# Fitting a Helical Minibinder to an Acetyltransferase

The binding site on this Halobacteriovorax marinus acetyltransferase posed a problem of mixed chemistry. Leucines and aromatic rings lay among glutamates, histidines and basic residues, so a binder had to cover greasy surface without stranding polar groups away from water.

Target sequence: MIIKGQKLSEVDHKTLENLKALDRAQFPFPWSEKSWEQAQLVDEYIVFYNVDVTCFCLFLMSPLEKLAHLLKITVSQSDRGKGLGKELLRSAFVQFRVQGFERSILEVETLNAPAIALYERCGFKKIHLHKKFYSNGADAHIMEIYL

Starting 75-residue binder: MKYTKEEQKELRKIFKKAQKKVLKRKDITESQKEYIRELFSEKLKRNKELTEEYVEGVDKYLTLLATLFEMGNPQ

The predicted pose of the binder on its target:
Amino acid sequence: MIIKGQKLSEVDHKTLENLKALDRAQFPFPWSEKSWEQAQLVDEYIVFYNVDVTCFCLFLMSPLEKLAHLLKITVSQSDRGKGLGKELLRSAFVQFRVQGFERSILEVETLNAPAIALYERCGFKKIHLHKKFYSNGADAHIMEIYL
Amino acid sequence: MKYTKEEQKELRKIFKKAQKKVLKRKDITESQKEYIRELFSEKLKRNKELTEEYVEGVDKYLTLLATLFEMGNPQ
Repeated sequence: MIIKGQKLSEVDHKTLENLKALDRAQFPFPWSEKSWEQAQLVDEYIVFYNVDVTCFCLFLMSPLEKLAHLLKITVSQSDRGKGLGKELLRSAFVQFRVQGFERSILEVETLNAPAIALYERCGFKKIHLHKKFYSNGADAHIMEIYL
Repeated sequence: MKYTKEEQKELRKIFKKAQKKVLKRKDITESQKEYIRELFSEKLKRNKELTEEYVEGVDKYLTLLATLFEMGNPQ
């Protein structure tokens, strides 16, 4: 599979529309149009996606902390079971290591067993539990990997 | 480039102001604020020399992260 990684601010219009459509289809609380527009105005968001945009992951980068903060990862139902989530993260980490980044972090709802299993297979470790982290009262694990 | 003691004091004030700006938000949870408070506390404890670039980067990162928590959709 060919995975492209680039600043969200540099993604062409067609690819951006496909990312937004996948976000709407896969997440219960997708980003608004305004949120996507605002994210394109800065260079700190990096997105990885396949050519057909059937999967993507999105990072907020903190270069001075050498930190890649995973925000979203999704694989469309038609492409599930093919290890694409792991491929997205592996491709991202290869690029981040070359660029001198040292670690990645994420927050995940404690009840999201499929996502936690993916992150553990990729080498993330649970490092903290934050109770009532989300506005709906759900708890979050903070997970971390050193690259 | 080295900074004077007075410049270091000013950079620390700006750094703390960036954190405080986020911690004053009413649209993110107290647990999210606790996480944000912890993200950079080690730097303050070590009393490391700050640069303008570092403080500006922290301000930007915390502002973006708080906005993402307000949106309620991190994965």

The binder's helix 2 lay against target His130 and Phe133, while helix 3 ran past target Glu65, Leu60 and Trp31 and ended in a short tail. All structures and binding effects here, however plausible, were computed rather than measured. Each round mutated the parent sequence, meaning the best design so far.

## Round 1: K43N/L64F

The K43N/L64F variant's affinity was estimated to be lower than the parent sequence's. Binder Asn43 added a hydrogen bond to target Glu65, and binder Phe64 reached beyond target Leu60 to Val42, Glu44 and Tyr45. These added contacts did not explain the decline.

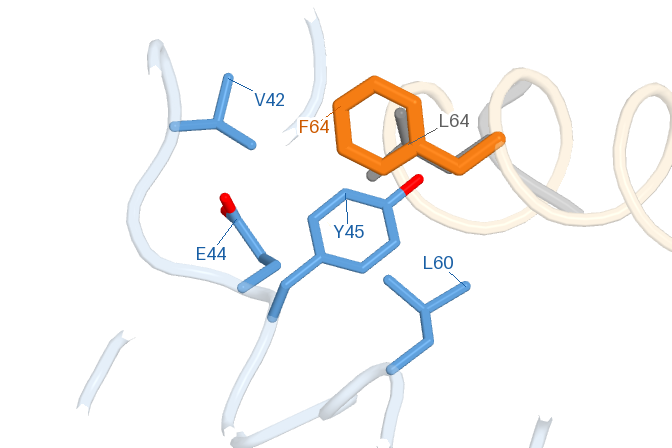
L64F near target Val42, Glu44, Tyr45 and Leu60, with the old side chain gray, the new one orange and target residues blue. The close-ups each come from a single predicted structure, whose polar contacts are dashed; the text counts only contacts that most of the models share.

## Round 2: K43H/K60N

Benchmarked against the parent sequence, K43H/K60N ranked lower for predicted binding. Binder His43 hydrogen-bonded to target Glu65, but Asn60 gave up the lysine's salt bridge to target Glu44, and the binder shifted. Losing that charge pair was a plausible cause, though not an isolated one.

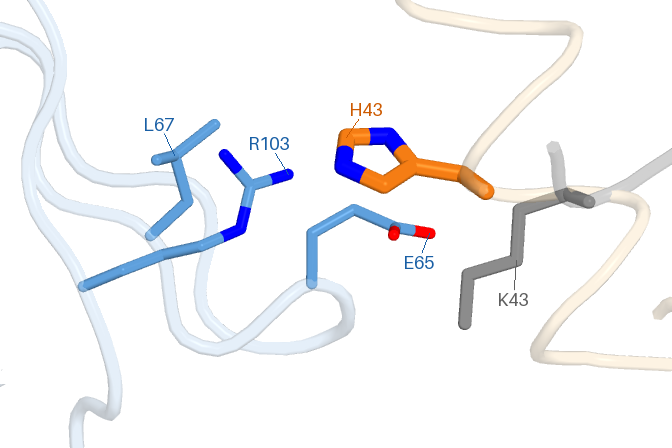
K43H near target Glu65, Leu67 and Arg103, with the old binder overlaid on the new pose.

## Round 3: K60R/L68M

By the model's reckoning, K60R/L68M was a stronger binder than the parent sequence, and both mutations were carried forward. Binder Arg60 kept the salt bridge to target Glu44, and Met68, like the leucine, nestled against target Trp31, Tyr45 and Leu71. Binder Tyr61 also gained target Leu67. Arginine's broader charged group or methionine's flexibility may have refined the fit.

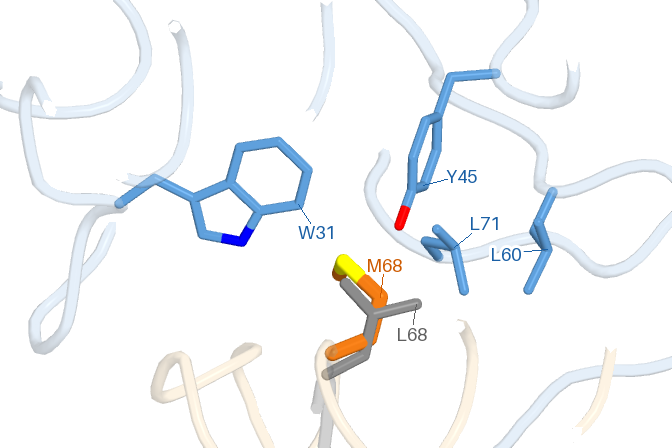
L68M among target Trp31, Tyr45, Leu60 and Leu71.

## Round 4: V58F

For this binder, V58F was predicted to hinder binding. Binder Val58 had only grazed target Glu65, whereas phenylalanine pressed against it. The ring may have screened the carboxylate from water without offering a hydrogen bond in return.

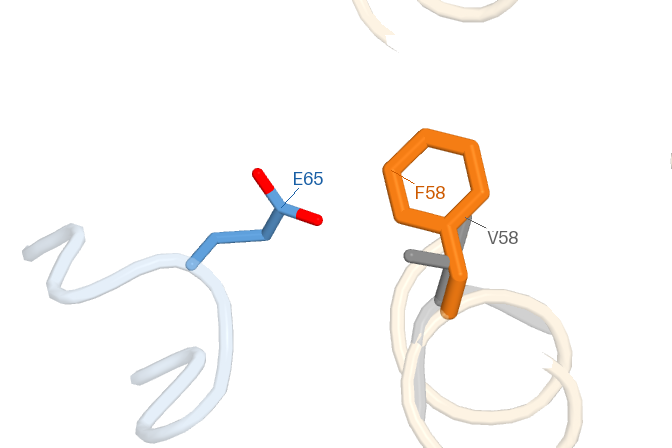
V58F beside target Glu65.

## Round 5: P74V

Given P74V, the binder was expected to bind worse. Its Pro74 had brushed target Lys72 and Tyr134, but valine found no lasting partner, and binder Leu65 lost target Leu60. Such small changes left the cause unclear.

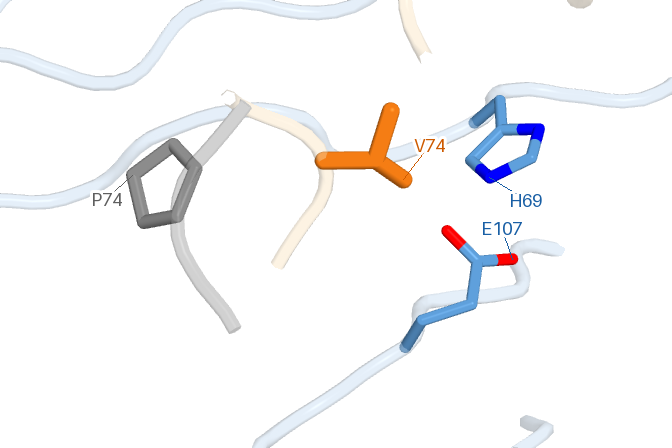
P74V with target His69 and Glu107, the old binder overlaid on the new pose.

## Round 6: L64W/L65A

Model output for L64W/L65A indicated impaired binding. The two binder leucines had together covered target Glu44, Leu60 and His69. In a shifted pose, Trp64 met target Gln38 and Tyr45 instead, while Ala65 made no stable contact. Uncovering target Leu60 probably sacrificed useful hydrophobic burial.

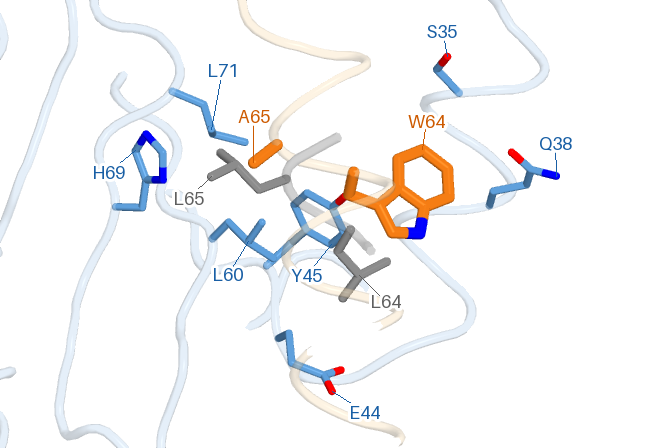
L64W/L65A with target residues including Gln38, Glu44, Tyr45, Leu60 and His69.

## Round 7: S31W/M68I

The affinity of S31W/M68I was estimated to be far below the parent sequence's. Binder Ser31 had hydrogen-bonded to the backbone of target Lys131 and touched Phe133; tryptophan traded both for target Lys132. Binder Ile68 exchanged target Trp31 for Leu60. Either the lost backbone bond or the branched side chain's altered fit could have been responsible.

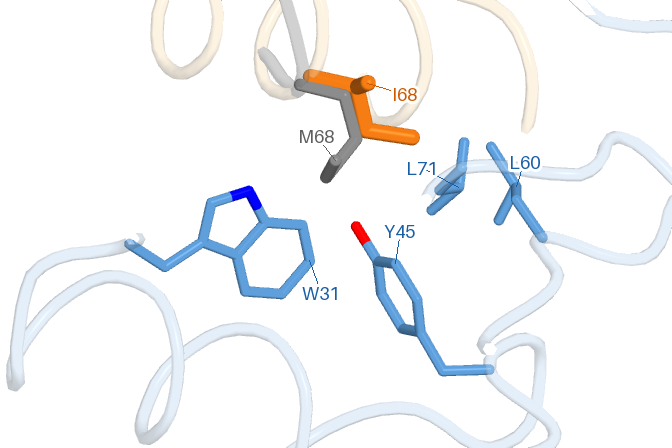
M68I among target Trp31, Tyr45, Leu60 and Leu71.

## Round 8: F69K

Compared with the parent sequence, F69K ranked lower for computed binding. Binder Phe69 had rested on target Glu107 and Phe133, and lysine held neither, despite the glutamate's opposite charge. New contacts from the binder's tail apparently could not replace the ring's packing.

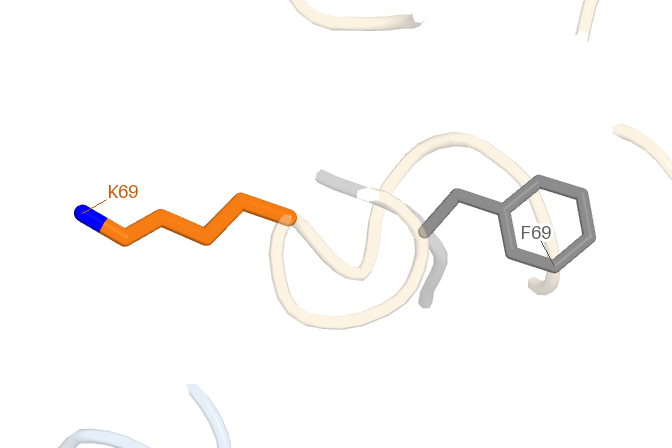
F69K with the old binder overlaid on the new pose and no target residue close enough to draw.

## Round 9: Y54H/P74F

The model judged Y54H/P74F a weaker binder than the parent sequence. Binder Tyr54 had hydrogen-bonded to target Glu65, whereas the shorter histidine lay against target Leu64. Binder Phe74 only skimmed target Phe29, so its large ring probably offered little compensation.

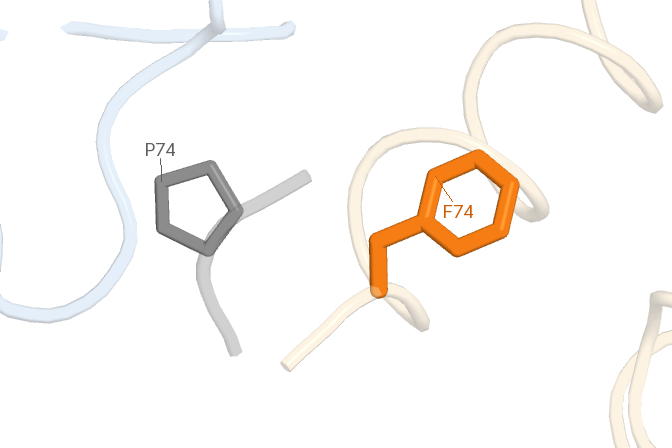
P74F with the old binder overlaid on the new pose and no target residue within drawing range.

## Round 10: E38S/Y61H

In the prediction, E38S/Y61H hindered binding. Binder Ser38 lost the glutamate's hydrogen bond to target His130. Binder His61 retained target Leu60 and Ser62, but lost the tyrosine's contact with Leu67 and hydrogen bond to His69. Both replacements may have been too short to reach their polar partners.

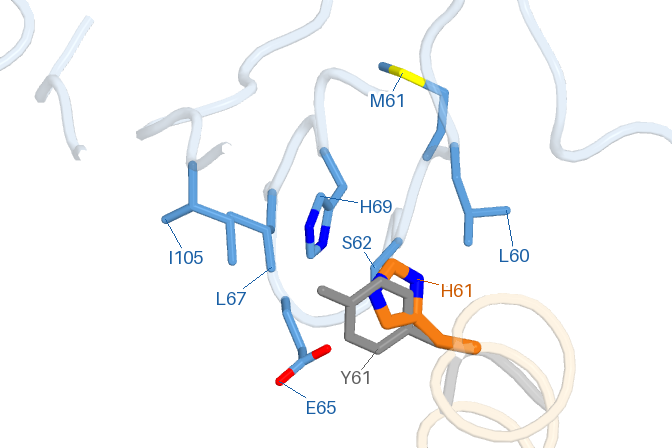
Y61H with target residues including Leu60, Ser62, Leu67 and His69.

## Round 11: L64H

With L64H, the binder was expected to hold the target less well. Binder His64 kept target Leu60, exchanged Glu44 for Val42 and hydrogen-bonded to Tyr45. Phenylalanine and tryptophan here had also appeared in poorer designs, although alongside other mutations, suggesting that this spot suited leucine better than a ring.

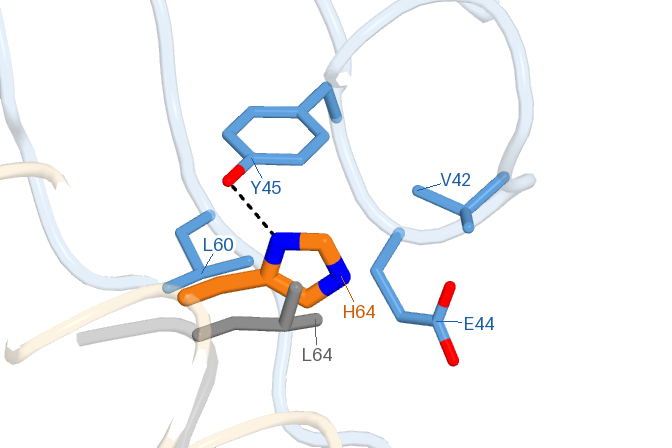
L64H near target Val42, Glu44, Tyr45 and Leu60.

## Round 12: G72L/Q75S

For G72L/Q75S, the model reported impaired binding. Binder Gly72 had lightly touched target Phe29, and Gln75 had leaned on target Glu109. Neither replacement kept a regular partner, which suggested a more loosely attached tail.

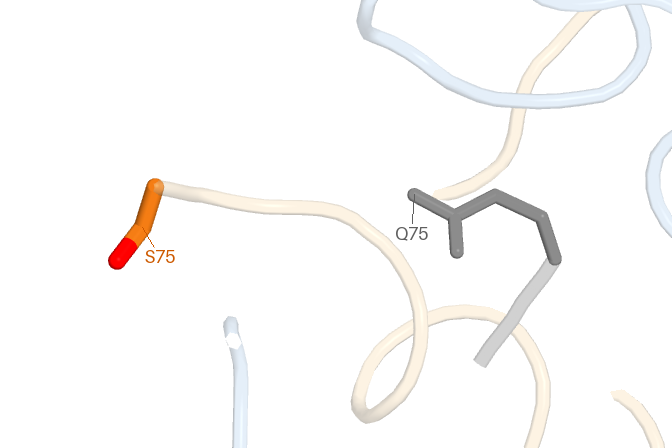
Q75S with the old binder overlaid on the new pose and no target residue near enough to show.

## Round 13: Y54F/Y61L

The Y54F/Y61L variant's estimated affinity was far lower than the parent sequence's. Removing both binder hydroxyls eliminated hydrogen bonds to target Glu65 and His69. The binder moved, its Phe54 settling on target Leu64 and its Leu61 disengaging. Losing Tyr61's broad footprint probably mattered, although the pair was not separated.

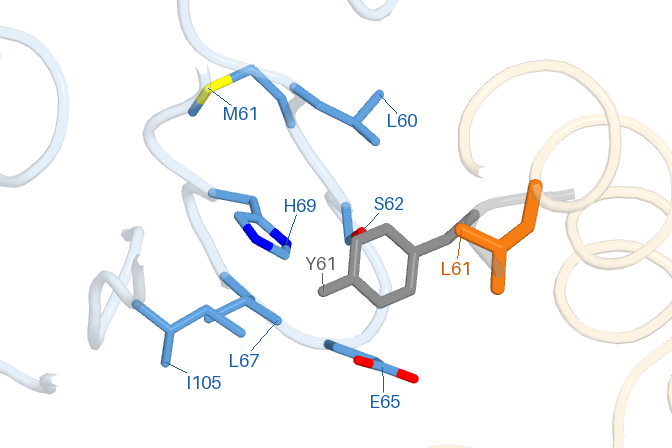
Y61L with target residues including Leu60, Ser62, Leu67 and His69.

## Round 14: R46K/Y54A

Set against the parent sequence, R46K/Y54A ranked lower for predicted binding. Binder Lys46 escaped the arginine's like-charge encounter with target Arg103, while Ala54 touched target Leu64 instead of bonding to Glu65. Losing the tyrosine may have outweighed any electrostatic relief.

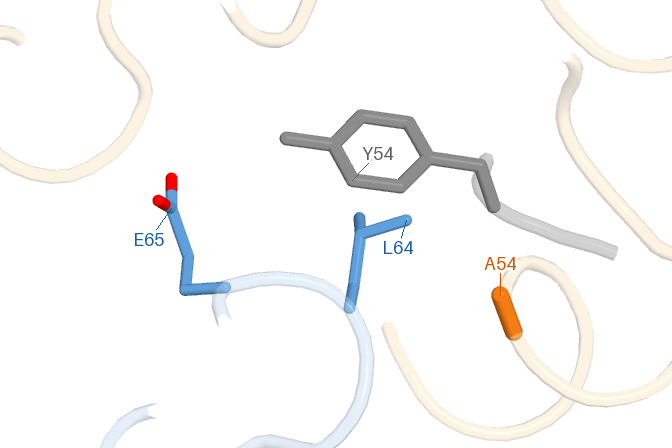
Y54A beside target Leu64 and Glu65.

## Round 15: K43A

By the model's reckoning, K43A bound more strongly, and it became the parent sequence. Binder Lys43 had formed a salt bridge with target Glu65 but also sat near the positive target Arg103. Alanine scarcely reached the target, while binder Tyr54 gained target Leu64 and binder Val58 closed on Glu65. Relief of repulsion or crowding could explain this; asparagine and histidine here had been tested only with other mutations.

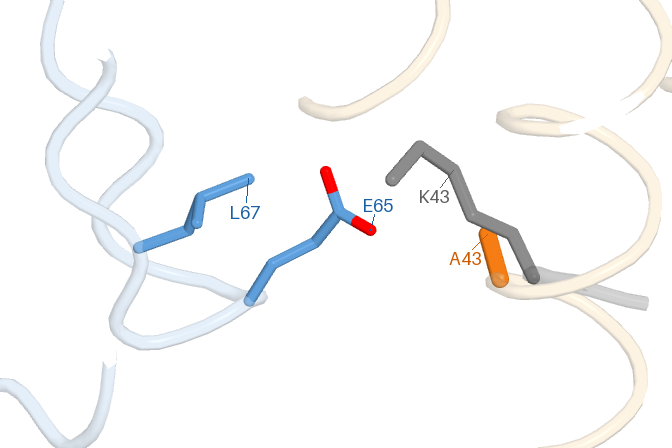
K43A near target Glu65 and Leu67.

## Round 16: P74R/Q75M

For this binder, P74R/Q75M was predicted to help binding, and both mutations were kept. Binder Arg74 retained the proline's contact with target Tyr134 and added Phe29, a salt bridge to Glu109 and a hydrogen bond to Asn136. Where binder Gln75 had made only glancing contacts, Met75 lodged among target Leu70, Leu71, Lys72, Leu106 and Tyr119, its backbone hydrogen-bonding to that of Glu109. Charge pairing and hydrophobic burial together seemed to anchor the tail.

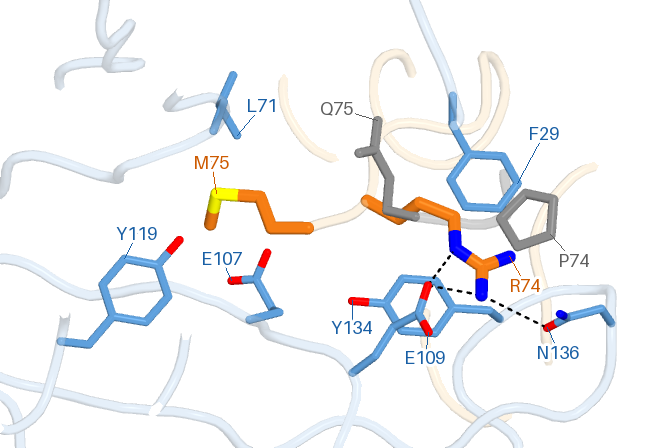
P74R/Q75M with target residues including Phe29, Leu71, Glu109, Tyr119 and Asn136, the old binder overlaid on the new pose.

## Round 17: R60W

Given R60W, the binder was expected to bind far worse. Binder Trp60 touched target Val42 and hydrogen-bonded to Glu44, but the arginine's salt bridge was gone. As with the earlier asparagine, a neutral side chain seemed a poor substitute for a positive one.

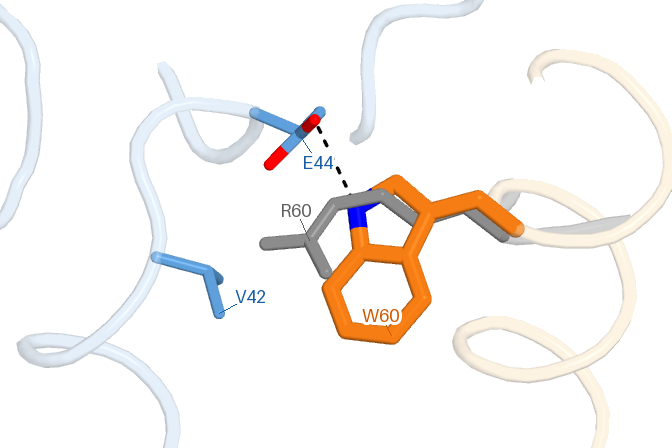
R60W beside target Val42 and Glu44.

## What this target wants from a binder

The best design came from round 16 and carried K43A/K60R/L68M/P74R/Q75M. Its predicted binding was far better than the starting design's, and its interface was modelled with confidence.

Final sequence: MKYTKEEQKELRKIFKKAQKKVLKRKDITESQKEYIRELFSEALKRNKELTEEYVEGVDRYLTLLATMFEMGNRM

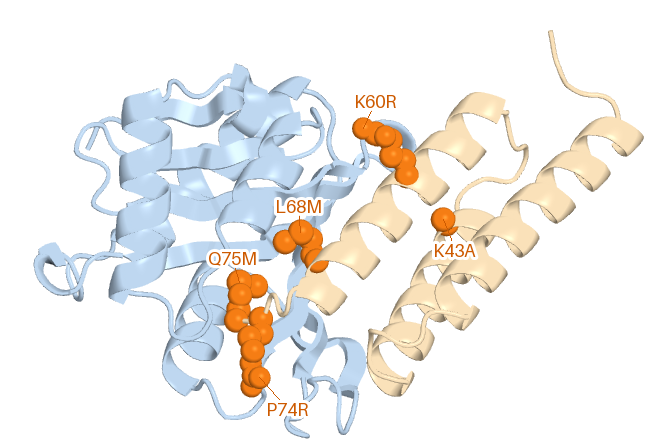
The final complex, with the target pale blue, the binder pale orange and side chains that differ from the start as orange spheres.

Along binder helix 3, the predictions favored a positive charge at position 60, facing target Glu44, and aliphatic packing from Leu64, Leu65 and Met68. They also favored keeping the binder's aromatic Tyr54, Tyr61 and Phe69, with Tyr61 hydrogen-bonded to target His69. In and just before helix 2, binder Thr29, Ser31 and Gln32 bonded to the target backbone, while Tyr35 and Glu38 engaged target Glu107 and His130, though none was tested alone.

The predictions further favored a small neutral residue at binder position 43 and, as a pair, a cation at 74 near target Glu109 and a flexible hydrophobic side chain at 75. They disfavored rings at binder positions 58 and 64, a neutral residue at 60 and lysine at 69. Extra contacts alone were a poor guide, since several variants touched more target residues and still ranked lower.